What does this patch of a bacterial DUF2922 domain ask of a binder?

The surface the binder covers is mostly greasy, with charge around its edges. It belongs to a DUF2922 domain-containing protein from bacteria, and it combines strand, helix and loop. The binder is a designed miniprotein of 82 residues. Nothing here is measured: structures and outcomes alike are computed, and each verdict rests on how a model rates the interface.

Target sequence: MAAQRILEMAFNTQLGKTQRIRVYDAKDPITGAEVTAAMDDIIAKNIFTSTSGNLTGKIDARLVTTDSSDLSLS
Starting binder sequence: QQPPPPKLRLEADDDDDAAAGGRPAITMVIEDDFQDLAIVRFAIAVLMSVGARRFRLRFEKNVSGRMRRRIRRLYRRMLRRQ

Here is the predicted structure of the unmutated complex.
């Protein structure tokens, strides 16, 4: 069984769109405080651009667990 | 009165990699030379703080060879010290 944890961070943009950043294999454990700090830093430092302008605020963040199993084919 | 545009961009790999069972990876795009690597170091540290163990670096054609080498060295150093 291969479980993957994906952290999705959703931001508002200057043009009113949503920009999502997905981190594959998010660390375990991870806390809301750690994610909040990272998102705030991304916004405050204006580190990244989007096609819809600068990131301006946090919308939400989710930890998505994906589980998959290989099936044998012949 | 606008802040200067950021010189970093994040791009996700396309959905074809995810559909093939591969993991999506974040690509950090360096769009221009920097006076100081502090913002690049900070960007790497923030992504690593939430678990990004590996991501790709891509350089726009404006980025000098010296800057590319400096950023790659910084990235490798930070990756080693996780």
């Amino acid at each position: 069984m291969a479980a993957q944890r994906i952290l999705e961070m959703a931001f508002n943009t200057q043009l009113g769109k949503t920009q999502r950043i997905r981190v594959y294999d998010a660390k375990d454990p991870i806390t809301g405080a750690e994610v909040t700090a990272a998102m705030d830093d991304i916004i405050a430092k204006n580190i990244f651009t989007s096609t819809s302008g600068n990131l301006t605020g946090k919308i939400d963040a989710r930890l998505v667990t994906t589980d998959s199993s290989d099936l044998s084919l012949s | 009165q606008q802040p200067p545009p950021p010189k970093l961009r994040l791009e996700a790999d396309d959905d074809d990699d995810a559909a093939a069972g591969g993991r999506p990876a974040i690509t950090m795009v360096i769009e221009d030379d920097f006076q100081d690597l502090a913002i690049v170091r900070f960007a790497i540290a923030v992504l690593m703080s939430v678990g990004a163990r590996r991501f790709r670096l891509r350089f726009e054609k404006n980025v000098s060879g010296r800057m590319r080498r400096r950023i790659r060295r910084l990235y490798r150093r930070m990756l080693r010290r996780q």

On the target, L7, M9, V23, I30, A38 and I42 offer greasy contacts, as do I47 and F48 in a loop. D41, K45, R20 and R22 supply charge. The binder meets them with a loop around L8 and L10, a strand containing I26 and M28, and a helix running from F42 to V50. The starting design is the first incumbent, and each variant is compared with the incumbent of its moment.

1. Can you tell me whether F42H, A43V and G51V together improve or worsen binding to the target? In the incumbent, F42 lies against target D41, K45 and I47, A43 sits on F48, and G51 grazes the stretch from V23 to K27.
Prediction: They worsen it, and the incumbent stays. The model settles on no reliable pose, so there are no new contacts to read. One possible reason is that valine is bulkier than the alanine beside F48.

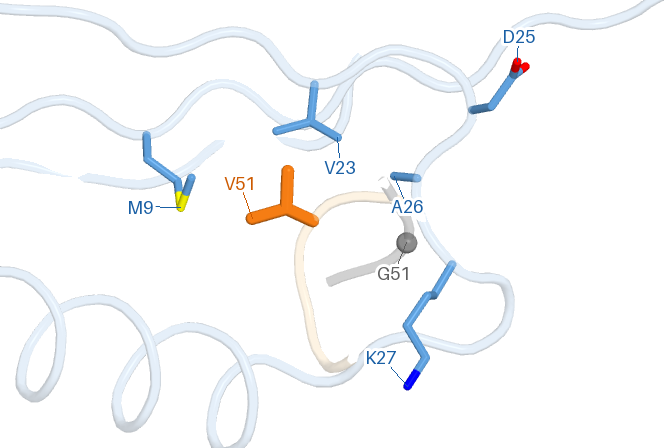
G51V in close-up, old side chain gray, new one orange, with target residues M9, V23, D25, A26 and K27 in blue. Each close-up shows one of several predicted models, with close polar atoms joined by dashes; only those that persist from model to model count as bonds in the text.

2. Hypothetically, would P6V, L10F and F42E make this binder worse at binding the target or better? P6 touches target N46 and T49, L10 touches I21 and F48, and F42 covers D41, K45 and I47.
Prediction: Neither better nor worse, so the incumbent stays. F10 keeps I21 but loses F48, and M28 loses F48 too. E42 forms a salt bridge with K45, and this pairing of opposite charges may offset the lost contacts.

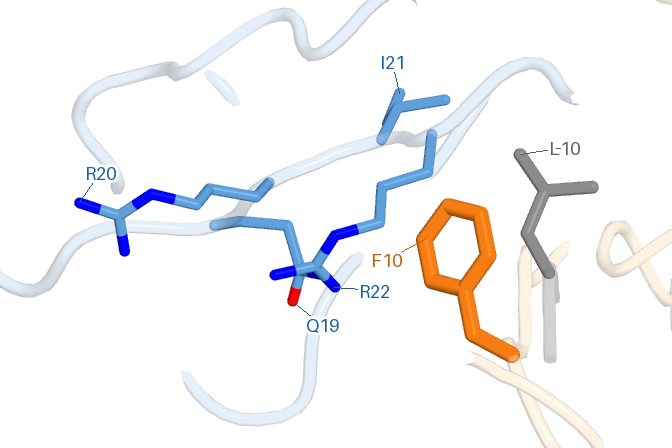
L10F, with the old binder laid onto the new pose, near target residues Q19, R20, I21 and R22.

3. Sort A43L plus L47I into one of three bins: stronger binder, weaker binder, or no change. Both old residues sit on the binder's helix and rest against target F48.
Prediction: Weaker binder; the incumbent is kept. No dependable pose emerges. Leucine is much larger than alanine and may crowd F48, though the variant cannot separate that from the change at 47.

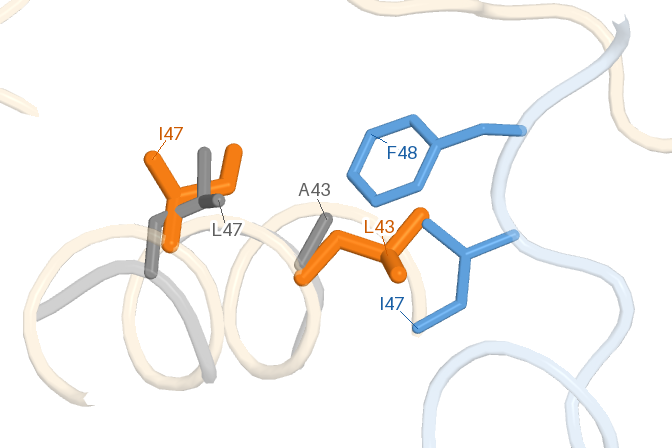
A43L and L47I, with the variant laid onto the earlier design's pose, near target residues I47 and F48.

4. Can you tell me whether L10T with M28K improves or worsens binding to the target? L10 contacts target I21 and F48, and M28, on the strand, also contacts F48.
Prediction: It worsens it, and the incumbent holds. The pose is again unreliable. Both replacements put more polar side chains where greasy ones met F48, which probably suits that ring less.

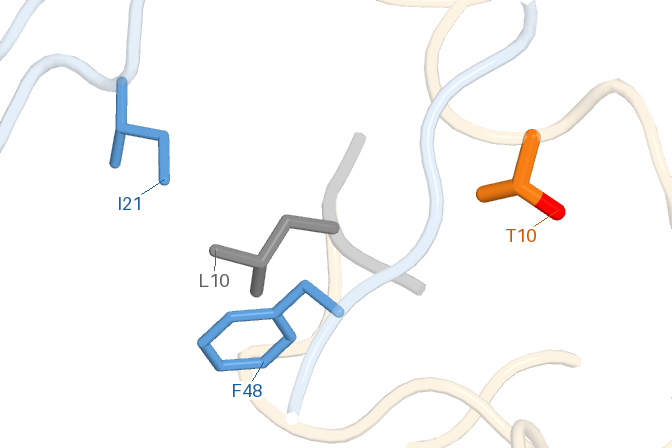
L10T, with the variant laid onto the earlier design's pose, near target residues I21 and F48.

5. Hypothetically, would R23K, V50L and G51S make this binder worse at binding the target or better? R23 grazes target Y24 and D25. V50 nestles among L7, V23 and I30 and shares a backbone hydrogen bond with K27. G51 skims V23 to K27.
Prediction: Neither better nor worse; the incumbent remains. L50 adds contacts with M9, V35 and A38, and the S51 side chain hydrogen-bonds to the backbone of Y24. K23 has no steady contact, and R9 loses T49. These gains and losses may roughly cancel.

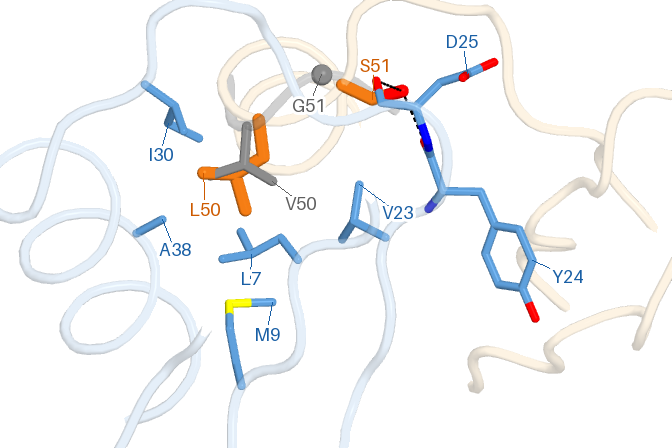
V50L and G51S near target residues L7, M9, V23, Y24, D25, I30 and A38.

6. Sort L8W, R23K and P24F into one of three bins: stronger binder, weaker binder, or no change. L8 meets target I47 and F48 and pairs with T49 through the backbone. R23 grazes Y24 and D25, and P24 sits on Y24.
Prediction: Weaker binder, so the incumbent stays. The model gives no trustworthy pose. Tryptophan is far larger than leucine and may not fit beside I47 and F48.

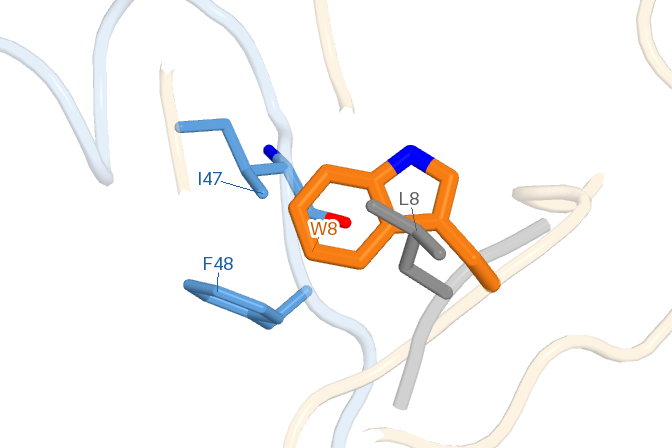
L8W, with the variant laid onto the earlier design's pose, near target residues I47 and F48.

7. Can you tell me whether P6T, V46F and A52F improve or worsen binding to the target? P6 touches target N46 and T49, V46 lies against A38 and I42 on the target's helix, and A52 meets V23.
Prediction: They worsen it by a large margin, and the incumbent is retained. No pose can be relied on. Two small side chains become large aromatic ones, and the likely trouble is lack of room.

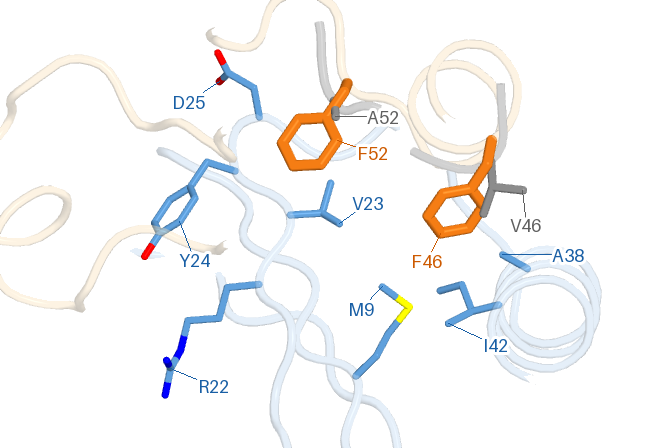
V46F and A52F near target residues M9, R22, V23, Y24, D25, A38 and I42.

8. Hypothetically, would L8R, G51N and R53Q make this binder worse at binding the target or better? L8 covers target I47 and F48 and bonds with T49 through the backbone, G51 grazes V23 to K27, and R53 brushes D25.
Prediction: Much worse; the incumbent stands. The pose is not dependable. R8 would bring a charge to a greasy contact, a plausible cause that the other two replacements leave unproven.

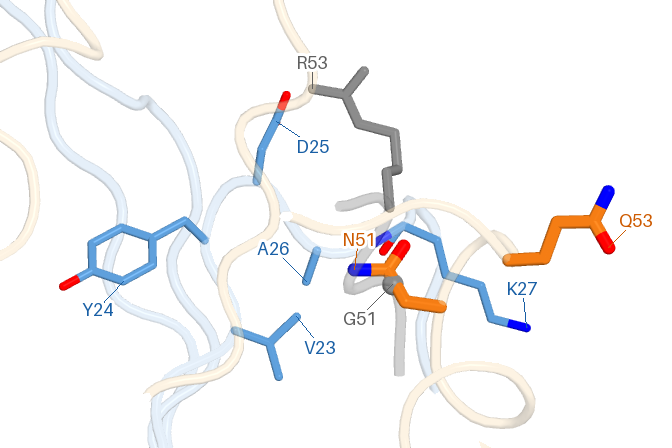
G51N and R53Q near target residues V23, Y24, D25, A26 and K27.

9. Sort L8M, M28Y and V46Y into one of three bins: stronger binder, weaker binder, or no change. L8 meets target I47 and F48 and pairs with T49's backbone, M28 rests on F48, and V46 faces A38 and I42.
Prediction: Weaker binder, by a wide margin, so the incumbent stays. The model commits to no pose. Tyrosine is much larger than valine, and Y46 may be too big for the space near A38 and I42.

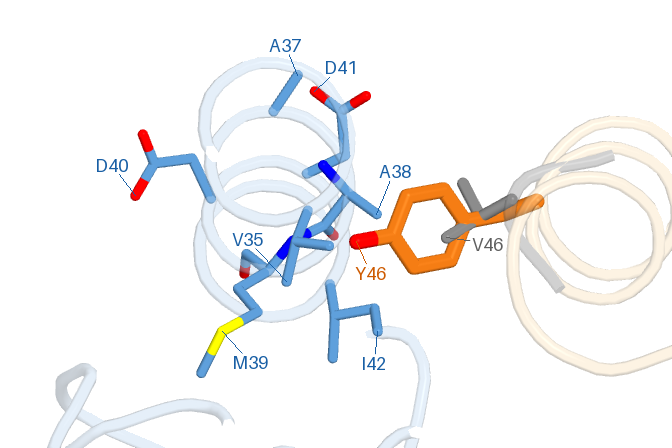
V46Y, with the variant laid onto the earlier design's pose, near target residues V35, A37, A38, M39, D40, D41 and I42.

10. Can you tell me whether E31Q, F42Y and V50D improve or worsen binding to the target? E31 only brushes target T49. F42 covers D41, K45 and I47, while V50 sits among L7, V23 and I30 and bonds with K27 through the backbone.
Prediction: They worsen it greatly, and the incumbent is unchanged. There is no reliable pose. D50 would set a negative charge among greasy residues, which probably costs more than the milder replacements.

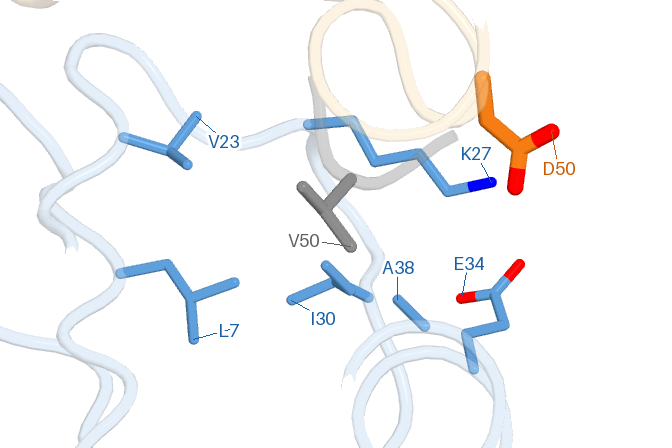
V50D, with the variant laid onto the earlier design's pose, near target residues L7, V23, K27, I30, E34 and A38.

11. Hypothetically, would E11P with F42M make this binder worse at binding the target or better? E11 has no steady contact with the target, while F42 lies against D41, K45 and I47.
Prediction: Much better, and this variant becomes the incumbent. P11 gains a backbone hydrogen bond to Q19. M42 keeps K45 and I47 but gives up D41. Nearby, K7 reaches T49 and N54, and L8 adds a backbone bond with I47. Proline may help by stiffening the loop, though the two replacements are not separated.

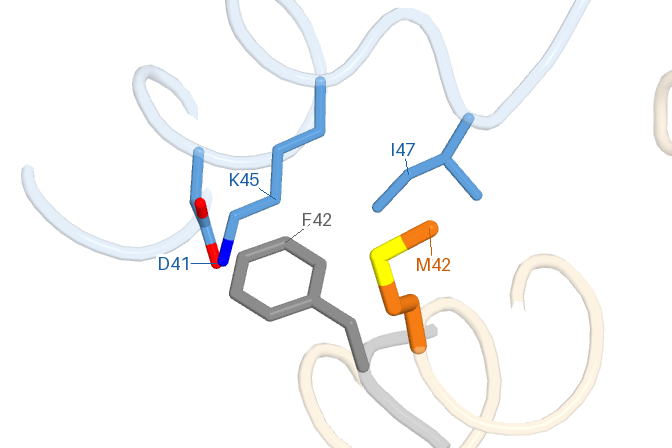
F42M near target residues D41, K45 and I47.

12. Sort I26L, V46L and V50L into one of three bins: stronger binder, weaker binder, or no change. In the new incumbent, I26 touches target V23, V46 touches A38 and I42, and V50 touches L7, V23 and I30 and pairs with K27's backbone.
Prediction: No change, so the incumbent stays. L26 shifts to I21, L46 adds D41, and L50 adds M9 and A38. All three swaps keep a greasy side chain, which may be why so little is disturbed; the added contacts bring no predicted gain.

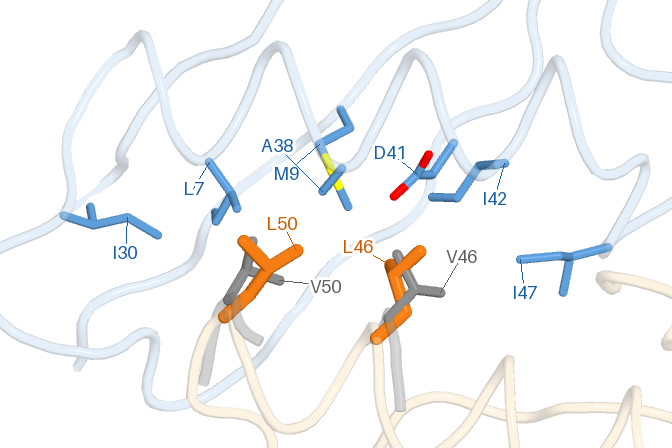
V50L and V46L near target residues L7, M9, I30, A38, D41, I42 and I47.

13. Can you tell me whether P6N, L8V and V50L improve or worsen binding to the target? P6 now has no steady contact. L8 rests on target F48 with backbone bonds to I47 and T49, and V50 covers L7, V23 and I30 and bonds with K27's backbone.
Prediction: They improve it, and this variant is the new incumbent. V8 keeps its predecessor's contacts, N6 still has none, and L50 adds M9, V35 and A38. Leucine's greater length may help, but V50L brings no gain in two earlier combinations, so the credit stays open.

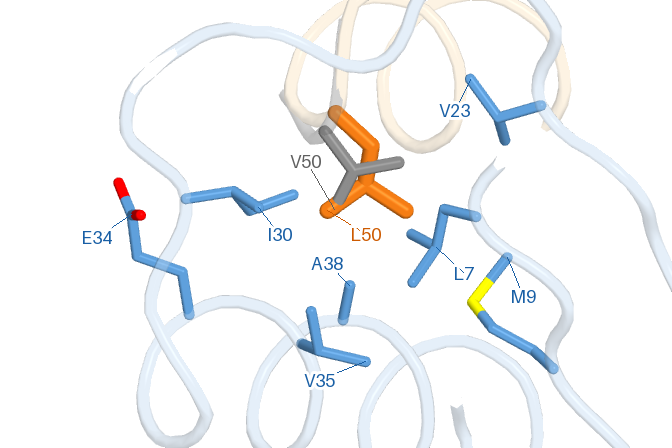
V50L near target residues L7, M9, V23, I30, E34, V35 and A38.

14. Hypothetically, would V8I, P11E and A43G make this binder worse at binding the target or better? V8 meets target F48 and bonds with the backbones of I47 and T49, P11 has its backbone bond to Q19, and A43 sits on F48.
Prediction: Worse; the incumbent is kept. I8 holds every contact of V8, but E11 loses Q19 and G43 only skims I47 and F48. Glycine has no side chain to fill the space, which may explain part of the loss.

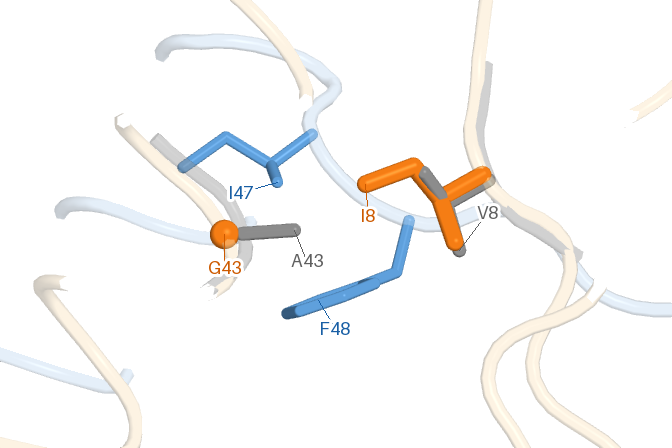
V8I and A43G near target residues I47 and F48.

15. Sort V8E, D13P and L50F into one of three bins: stronger binder, weaker binder, or no change. V8 meets target F48 and bonds with the backbones of I47 and T49. D13 forms a salt bridge with R20, and L50 fills the area around L7, M9, V23, I30, V35 and A38.
Prediction: Weaker binder, by a large margin, so the incumbent stays. No pose is reliable. Proline is uncharged and cannot replace D13's pairing with R20, one likely cost among three replacements.

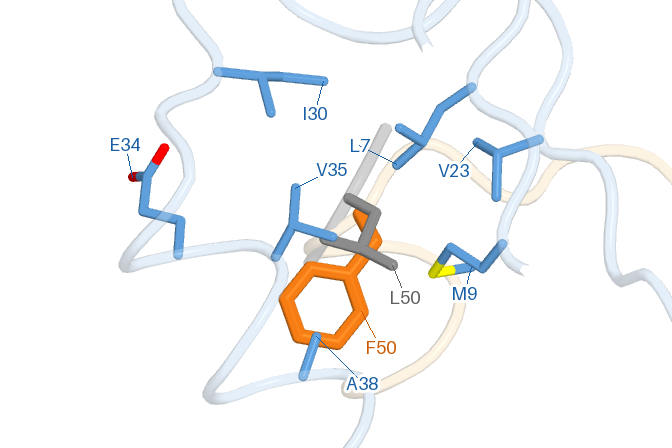
L50F near target residues L7, M9, V23, I30, E34, V35 and A38.

16. Can you tell me whether V8I, V46L and S49D improve or worsen binding to the target? V8 rests on target F48 with backbone bonds to I47 and T49, V46 touches A38 and I42, and S49 grazes K27.
Prediction: They improve it, and this variant takes over as the incumbent. I8 keeps the old contacts, L46 trades A38 and I42 for D41, and K7 gains hydrogen bonds to N46 and N54. D49 still only grazes K27, where its negative charge may be welcome. The contacts do not settle which replacement matters.

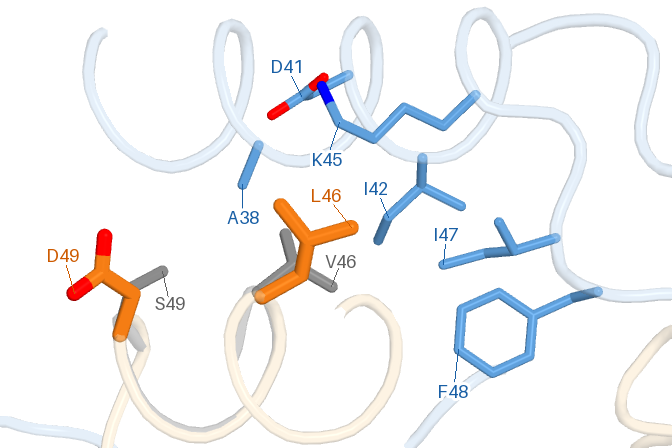
V46L and S49D near target residues A38, D41, I42, K45, I47 and F48.

17. Hypothetically, would I8V, I26L and M48R make this binder worse at binding the target or better? I8 meets target F48 and bonds with the backbones of I47 and T49, I26 touches R22 and V23, and M48 has no steady contact.
Prediction: Worse, so the incumbent stays. V8 keeps the same contacts and R48 still has none, while L26 swaps R22 and V23 for I21. Valine is smaller than isoleucine and may fill the site less fully, but the contacts hardly explain the drop.

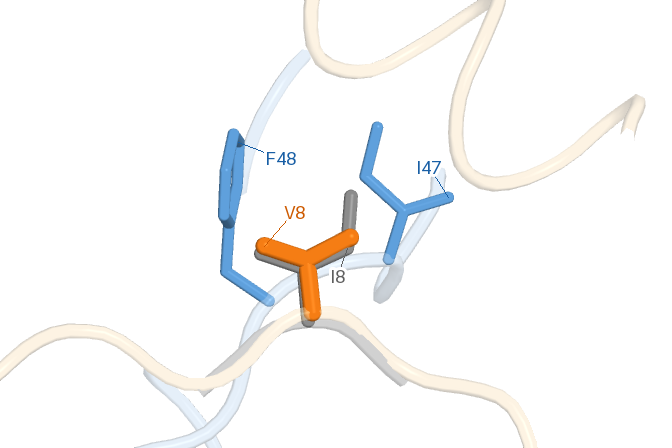
I8V near target residues I47 and F48.

18. Sort I8V, I26L and M28F into one of three bins: stronger binder, weaker binder, or no change. I8 and I26 have the target contacts just described, and M28 has no steady contact in this incumbent.
Prediction: Weaker binder; the incumbent stays. V8 again matches I8's contacts and L26 again moves to I21. F28 does reach F48, and L47 reaches I21, yet the verdict falls. The contacts alone do not explain it.

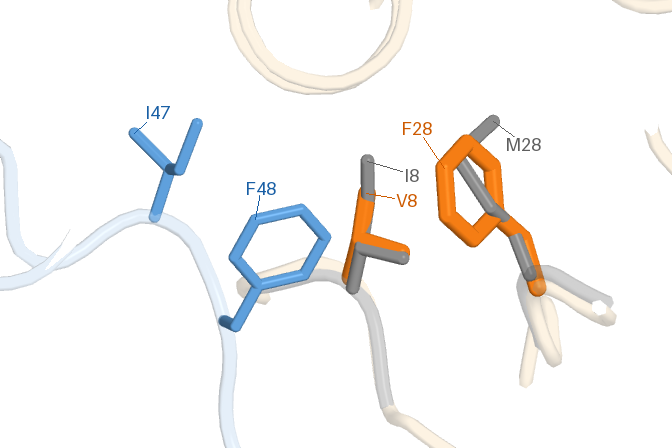
I8V and M28F near target residues I47 and F48.

The overall best is the variant with V8I, V46L and S49D, built on the two earlier gains. It is predicted to bind far better than the starting design, from which it differs by P6N, L8I, E11P, F42M, V46L, S49D and V50L.

Final binder sequence: QQPPPNKIRLPADDDDDAAAGGRPAITMVIEDDFQDLAIVRMAIALLMDLGARRFRLRFEKNVSGRMRRRIRRLYRRMLRRQ

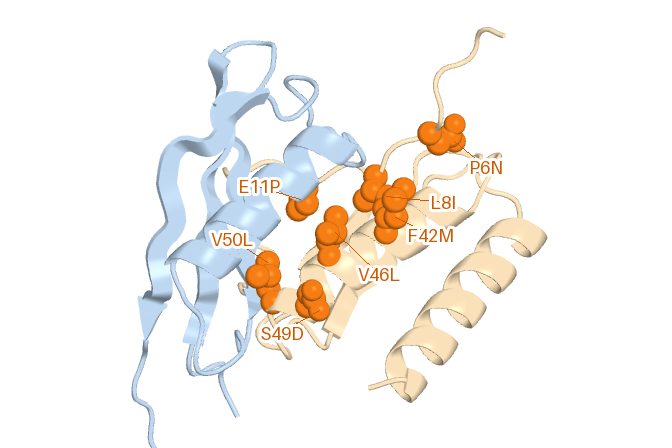
The whole final complex, target pale blue and binder pale orange, with side chains that differ from the start shown as orange spheres.

What, then, does this target want from a binder? Every variant combines replacements, so these lessons are what the predictions favor, not proof. At position 8, facing target I47 and F48, they favor a compact greasy side chain, isoleucine in the best design; variants with R, E or W there all fall. Position 50 wants a greasy residue of moderate size among L7, M9, V23 and A38: leucine is neutral or better in company, while variants with D or F fail badly. Position 46 tolerates valine or leucine, but both variants with an aromatic residue there do far worse. Position 43 seems to want alanine against F48, since G, V and L all appear in weaker variants. Position 42 accepts methionine near K45 and I47, and glutamate passes as neutral. Leucine suits position 10. Proline at 11 looks helpful, as the variant gaining it rises and the one losing it drops. Around the rim, K7 reaches N46 and N54, and D13 pairs with R20 and R22. What to avoid, above all, is charge in the greasy center and large aromatic side chains where the helix lies close.